A phenylalanine near the end of the target's last helix lay in the midst of the site, with several binder side chains gathered around it. The target was the NTR domain of human complement C3, and the binder an 82-residue helical minibinder.

Target: CFIQKSDDKVTLEERLDKACEPGVDYVYKTRLVKVQLSNDFDEYIMAIEQTIKSGSDEVQVGQQRTFISPIKCREALKLEEKKHYLMWGLSSDFWGEKPNLSYIIGKDTWVEHWPEEDECQDEENQKQCQDLGAFTESMVVFGC

Starting binder: SLEEELRKIFRKHIGKGVSKLFVRRMENFIESFLAKGMSYEEIEEVFKERLERFKEYFSEEEYEKVKSLFEDVLEVIKKYMQ

Structure prediction before any mutation:
């Protein structure tokens, strides 16, 4: 899996460029509500807390959506319940149809841990938190 | 130039540490509208829409700063289009 992690030295400009690549459908801030592991694939139930870029789903803030992932990505993702994430993905990475639509975490899906407000006070997280705030501002104001 | 006017506006409202990236993105934003042949009124409406979206995600204090910044940017655009 080619998943971006918080310890990668990703710049603000790289996040903006990647989130605006052709085919990227949505950009959300999410909160992981529940992890459902299985033998076939993993399900991550995410509450959508911000629609930084609204996509084809037209999801409303506060609604929940299922993100499915290959089991081989479990260790690389290391997603934890109650944590927040910056997520974006392709318009081609959906499974099913409404009301049972699922998002596919694939090769081109961005999944990045979004530190809690108290964690942003720590020196090691300050740059990331500043960049995530600036990313959100730029996306909301300018779009792509 | 448009870039120089935008840098002055961002420095005025945001203060020291004006992001070159934000100035460049605002310039590109405006240039895309001009390339499409949009009227000043159409551009003004886009700015109003984006300001309303910004209000949904950020504090009243941040909103007021951006609103004031947008007002100055719109004045520059109006002069540029004359």
């Amino acid at each position: 899996c080619f998943i971006q992690k918080s310890d990668d030295k990703v710049t603000l400009e790289e996040r903006l460029d990647k989130a605006c690549e052709p085919g990227v459908d949505y950009v959300y801030k999410t909160r992981l509500v529940k992890v459902q592991l299985s033998n076939d694939f993993d399900e991550y139930i995410m509450a959508i807390e911000q629609t930084i870029k609204s996509g084809s789903d037209e999801v409303q803030v506060g609604q929940q959506r299922t993100f499915i992932s290959p089991i081989k990505c479990r260790e690389a993702l290391k997603l934890e319940e109650k944590k927040h994430y910056l997520m974006w993905g392709l318009s081609s990475d959906f499974w099913g149809e409404k009301p049972n639509l699922s998002y596919i975490i694939g090769k081109d899906t961005w999944v990045e841990h979004w530190p809690e407000e108290d964690e942003c006070q720590d020196e090691e997280n300050q740059k990331q938190c500043q960049d995530l705030g600036a990313f959100t501002e730029s996306m909301v104001v300018f779009g792509c | 130039s448009l870039e120089e006017e935008l840098r002055k506006i961002f420095r005025k409202h945001i203060g020291k540490g004006v992001s070159k990236l934000f100035v460049r993105r605002m310039e590109n934003f405006i240039e895309s509208f001009l390339a499409k042949g949009m009227s000043y009124e159409e551009i003004e409406e886009v700015f109003k829409e984006r300001l309303e979206r910004f209000k949904e995600y950020f504090s009243e204090e941040e909103y007021e700063k951006v609103k004031s910044l947008f007002e100055d940017v719109l004045e520059v655009i109006k002069k540029y289009m004359q």

That phenylalanine, target F142, met R25, M26 and F29 from binder helix 2. Binder helix 3 ran past target V140 and V141 to the strand bearing target T51. Every structure, and every verdict on binding, was computed rather than measured. Each round mutated the template, meaning the best design so far.

## Round 1: Helices 3 and 4

Predicted binding after R53K, F54T, Y57M and K79R was about the same. On helix 3, M57 gave up the tyrosine's hydrogen bonds to target T51, while K53 gained one to that residue's backbone. T54 only grazed target V141, where the phenylalanine had packed, and position 79 stayed clear. Gains and losses may have cancelled, and the template stood.

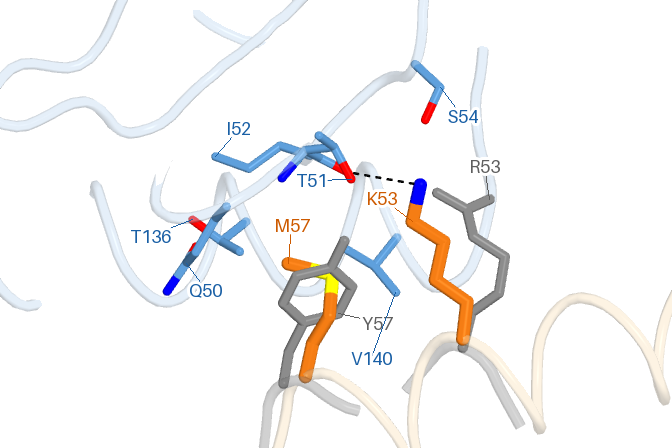
Y57M and R53K near target Q50, T51 and V140, with old side chains gray, new ones orange and target residues blue. Only one of the repeated predictions is pictured each time, with dashes for its possible hydrogen bonds; the description keeps to bonds found in a majority of the models.

## Round 2: Helix 2

Taken together, L21I and M26Q appeared to disfavor predicted binding strongly and were dropped. L21 had rested against target E13 and L16, and M26 against target F142. The mutant could not be placed reliably, so a poor match between polar glutamine and the aromatic ring was only a guess.

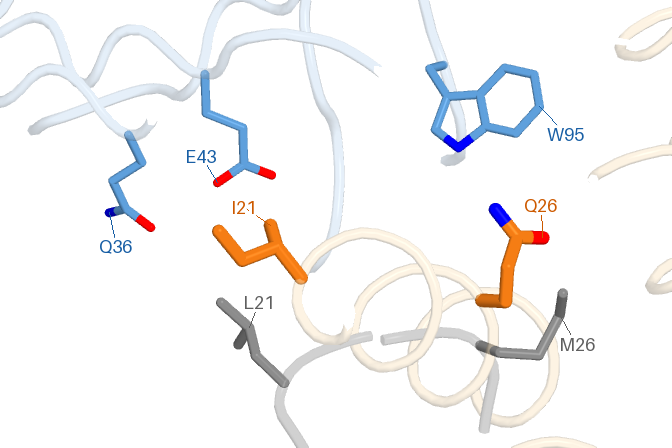
L21I and M26Q, with the old binder laid onto the new pose, near target Q36, E43 and W95.

## Round 3: Helices 2 and 3

With R24K, I30V, F33L and E44K, engagement with the target was predicted to be roughly preserved. None of these positions made steady contact before or after, which probably explained the indifference, although helix 3 contacts shifted. The template stayed.

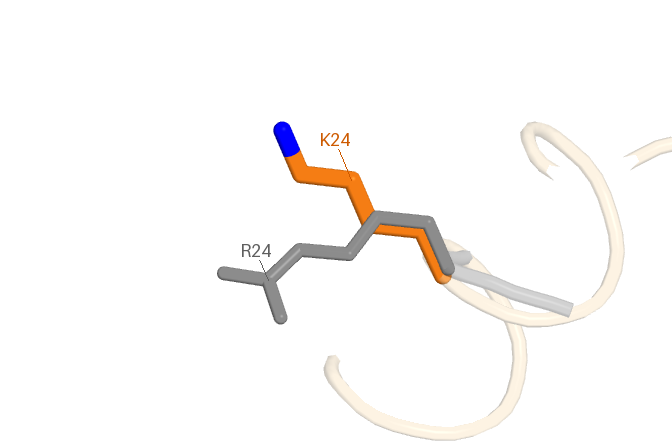
R24K, with no target residue near enough to draw.

## Round 4: Helices 1 to 3

For modelled binding, E5A, L21A, R25K and V46F were highly detrimental and were discarded. No dependable complex emerged. Of these positions, only L21 and R25 had been in steady contact, the arginine hydrogen-bonding to target S138 and the target G143 backbone. Shortening both plausibly undermined helix 2's hold, though a bulky F46 could also have disturbed the fold.

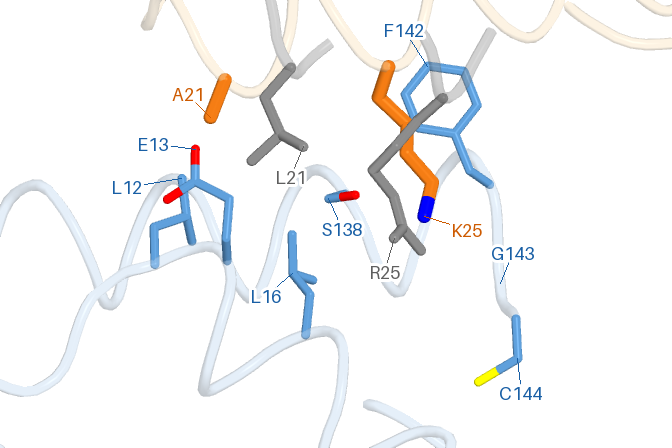
R25K and L21A near target E13, L16, S138 and F142.

## Round 5: Mostly helix 3

With R11K, R50N, F54T and Y57N, the predicted association deteriorated sharply, and the template stood. R50 had hydrogen-bonded to the target V141 backbone, F54 had packed against that valine, and Y57 had reached target T51. Shorter polar side chains perhaps could not span those gaps, but there was no trustworthy pose to check.

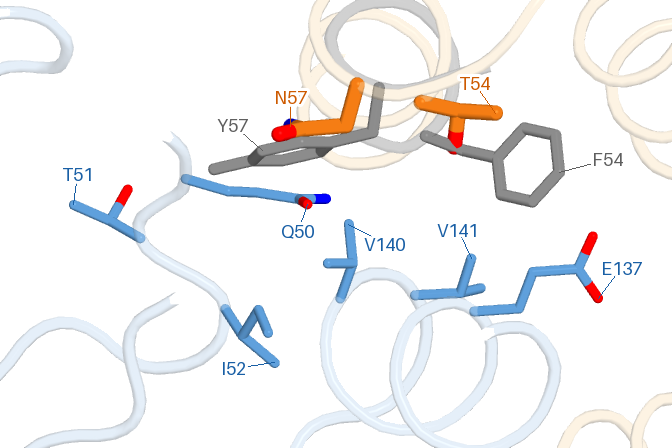
Y57N and F54T near target T51, E137, V140 and V141.

## Round 6: Helices 1 and 3 and a loop

Computed binding after F10M, R53K, F54T and S59P was stronger, and this became the template. Where arginine had merely brushed the surface, K53 hydrogen-bonded to the target T51 backbone and lay against target V140. T54 again surrendered packing, while binder F22 gained target V141 and F142. Neither M10 nor the loop's P59 made steady contact. Since round 1 also contained R53K and F54T, the contacts did not fully explain the gain.

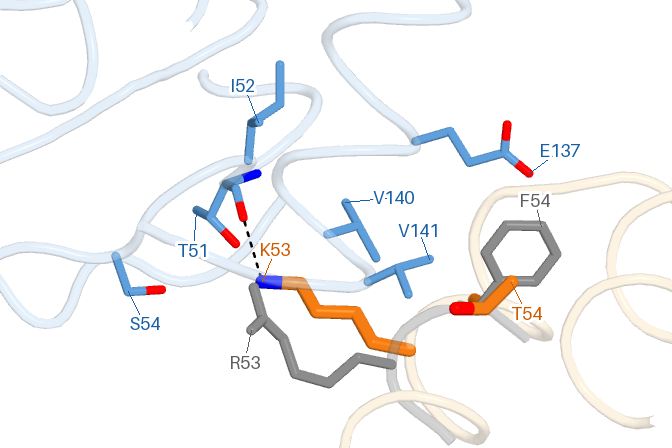
R53K and F54T near target T51, V140 and V141.

## Round 7: Positions 26 and 57

As a pair, M26Q and Y57M appeared to disfavor modelled binding heavily and were not kept. They removed the methionine against target F142 and the tyrosine bonded to target T51, leaving the binder's placement uncertain. Y57M had been tolerated in round 1, so suspicion fell on glutamine.

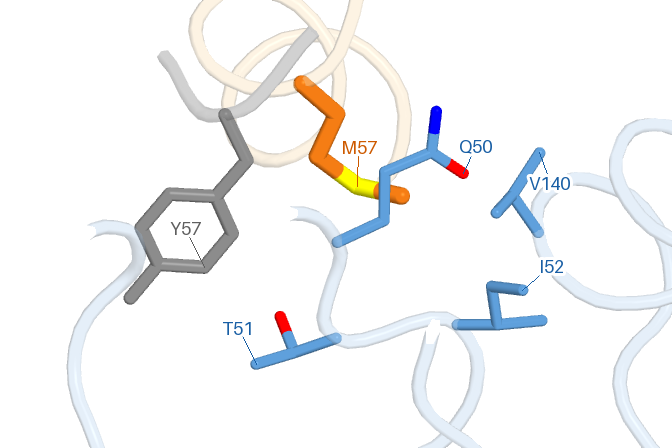
Y57M, with the old binder laid onto the new pose, near target Q50, T51 and V140.

## Round 8: Helices 2 to 4

When the binder took on L21I, M26H, Y57H and E62K, its expected engagement was about preserved. On helix 4, K62 replaced a like-charge approach to target E137 with a salt bridge. H57 kept the backbone hydrogen bond to target T51 but lost the side-chain one, possibly offsetting that. H26 still lay against target F142, and position 21 shifted from target L12 to E13. The template was unchanged.

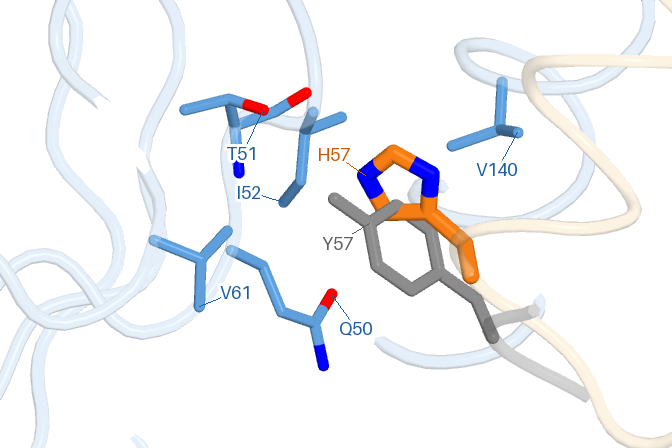
Y57H near target Q50, T51 and V140.

## Round 9: Positions 57 and 62

As far as predicted binding went, Y57Q and E62K were beneficial, and both entered the template. K62 again paired with target E137. Unlike histidine, Q57 retained the tyrosine's hydrogen bonding to target T51, and its backbone also bonded to target Q50. Relieving repulsion while holding the strand seemed a likely explanation, though neither mutation was tested alone.

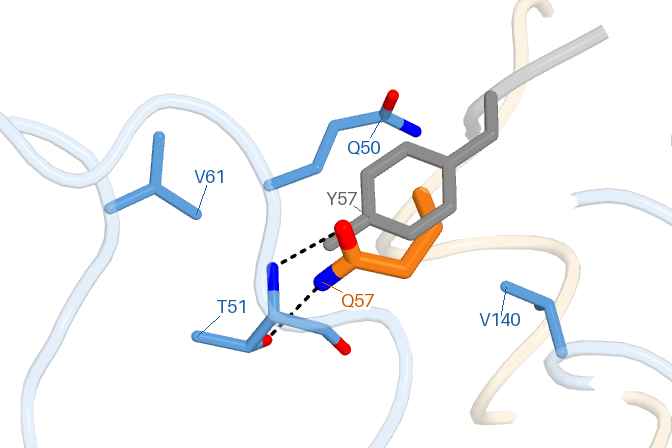
Y57Q near target Q50, T51 and V140.

## Round 10: Positions 26 and 57 again

With M26Q and Q57M, the computed association deteriorated greatly, so the template stayed. M57 lost glutamine's hydrogen bonds to the target strand. Q26 still touched target F142, but binder F22 lost its packing there and against target E137. Burying an amide beside that ring may have been costly.

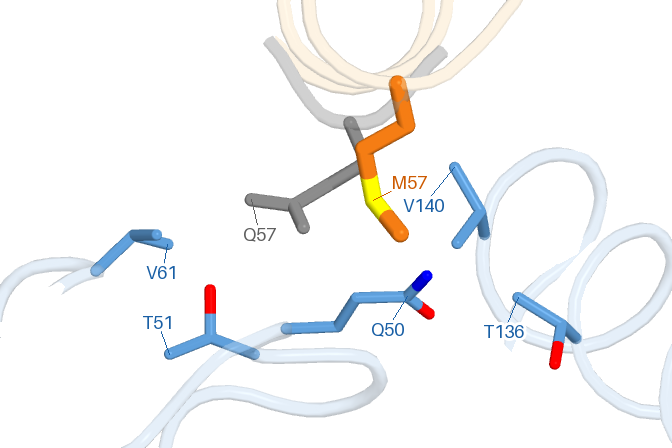
Q57M near target Q50, T51 and V140.

## Round 11: Positions 21, 40, 57 and 69

Predicted binding after L21I, Y40L, Q57M and L69M was stronger, and all four were carried forward. From helix 4, M69 reached target F142, which leucine had not, plausibly extending the ring's nonpolar cover. I21 traded target L16 for E13, binder R25 gained a salt bridge to target D17, and position 40 remained outside the interface. M57 shed the same hydrogen bonds as in round 10, further implicating M26Q in that loss.

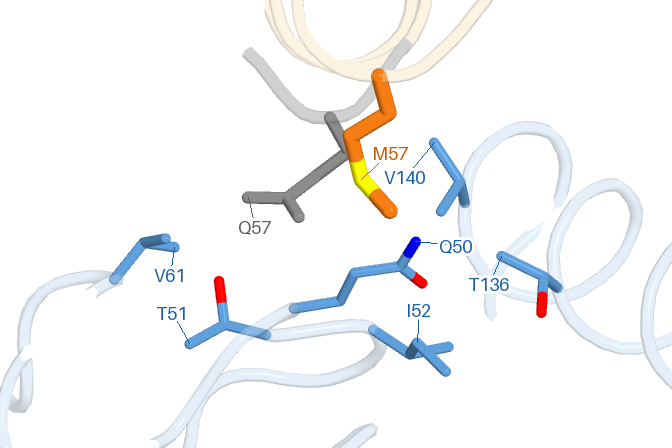
Q57M near target Q50, T51, I52 and V140.

## Round 12: Positions 10, 26, 50 and 57

Collectively, M10A, M26F, R50N and M57H appeared to disfavor computed binding and were set aside. M10 had by now settled against target F142, and alanine lost that contact. N50 bonded to the backbone of target V141 but no longer to that of F142. F26 and H57 kept their predecessors' partners, so lost reach at 10 and 50 seemed the likelier cause.

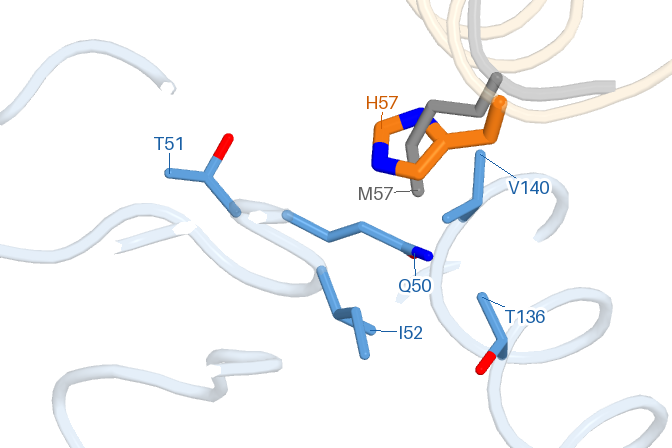
M57H near target Q50, T51 and V140.

## Round 13: Lysines

When the binder took on K20E, K53R, K55R and K62E, its engagement was predicted to be largely preserved. R53 held target T51 and V140 and added a bond to the target I52 backbone, while positions 20 and 55 stayed clear. E62 forfeited the salt bridge to target E137, suggesting that this pairing was either modest in value or compensated. The template remained.

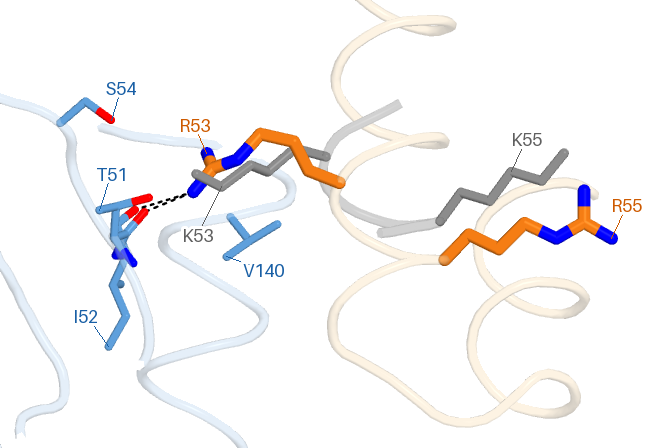
K53R and K55R near target T51, I52 and V140.

## Round 14: Positions 21, 25, 50 and 62

For predicted binding, I21A, R25K, R50K and K62Q were severely detrimental, and none was kept. A21 lost target L12, K25 lost the salt bridge to target D17, and Q62 offered target E137 a hydrogen bond in place of a charge. K50 only skimmed the target backbone that arginine had bonded. Lysine probably could not mimic arginine's broad array of donors, though the blame could not be apportioned.

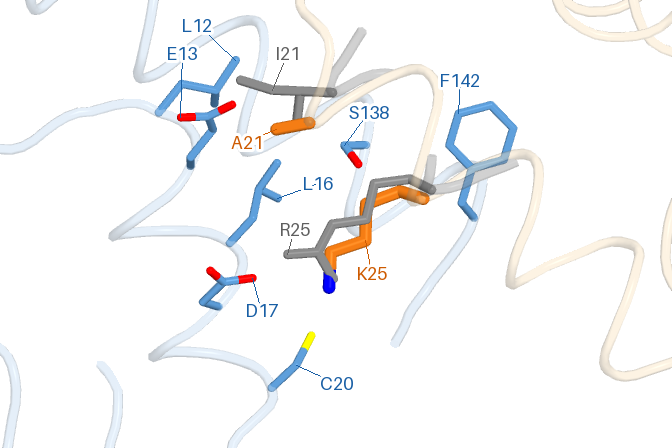
R25K and I21A near target L12, E13, D17 and F142.

## Round 15: Helix 3

With R50W, K53Q, T54W and M57L, the modelled association deteriorated drastically, and the template stood. R50 and K53 had supplied hydrogen bonds to the target backbone. Replacing them while adding bulky tryptophans may have both loosened and crowded this face, but no credible pose was available to show it.

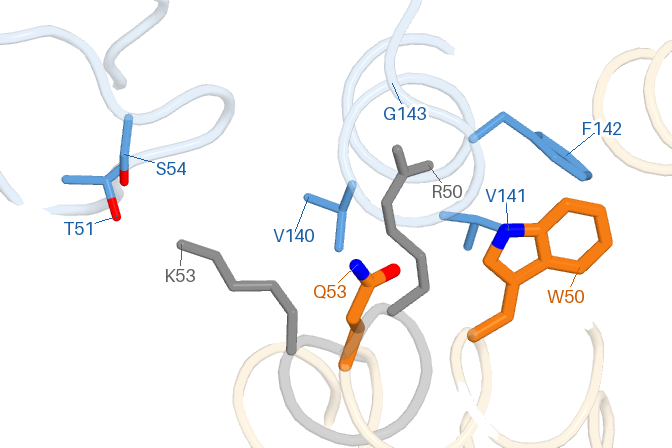
R50W and K53Q near target T51, V140, V141 and F142.

## What the predictions favored

The best design came from round 11 and was predicted to bind far better than the start. It carried F10M, L21I, Y40L, R53K, F54T, Y57M, S59P, E62K and L69M.

Final binder: SLEEELRKIMRKHIGKGVSKIFVRRMENFIESFLAKGMSLEEIEEVFKERLEKTKEMFPEEKYEKVKSMFEDVLEVIKKYMQ

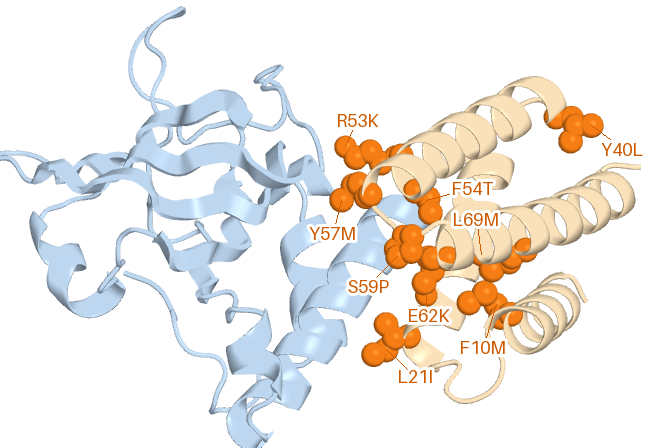
The final complex, with the target pale blue, the binder pale orange and side chains that differ from the start as orange spheres.

The predictions favored a largely nonpolar enclosure for target F142, built from binder M10, F22, M26, F29 and M69, with binder F58, V66 and F70 covering target V140 and V141. Around it they favored long basic side chains: arginine at 25 beside target D17, arginine at 50 for the target V141 and F142 backbone, and lysine or arginine at 53 for target T51. Lysine at 62 complemented target E137 but appeared dispensable. Position 21 suited leucine or isoleucine, and 57 accepted tyrosine, glutamine or methionine against the target strand.

The changes to avoid, all seen only in combinations, were glutamine at 26, alanine at 21, lysine at 25 and each replacement tried for arginine at 50.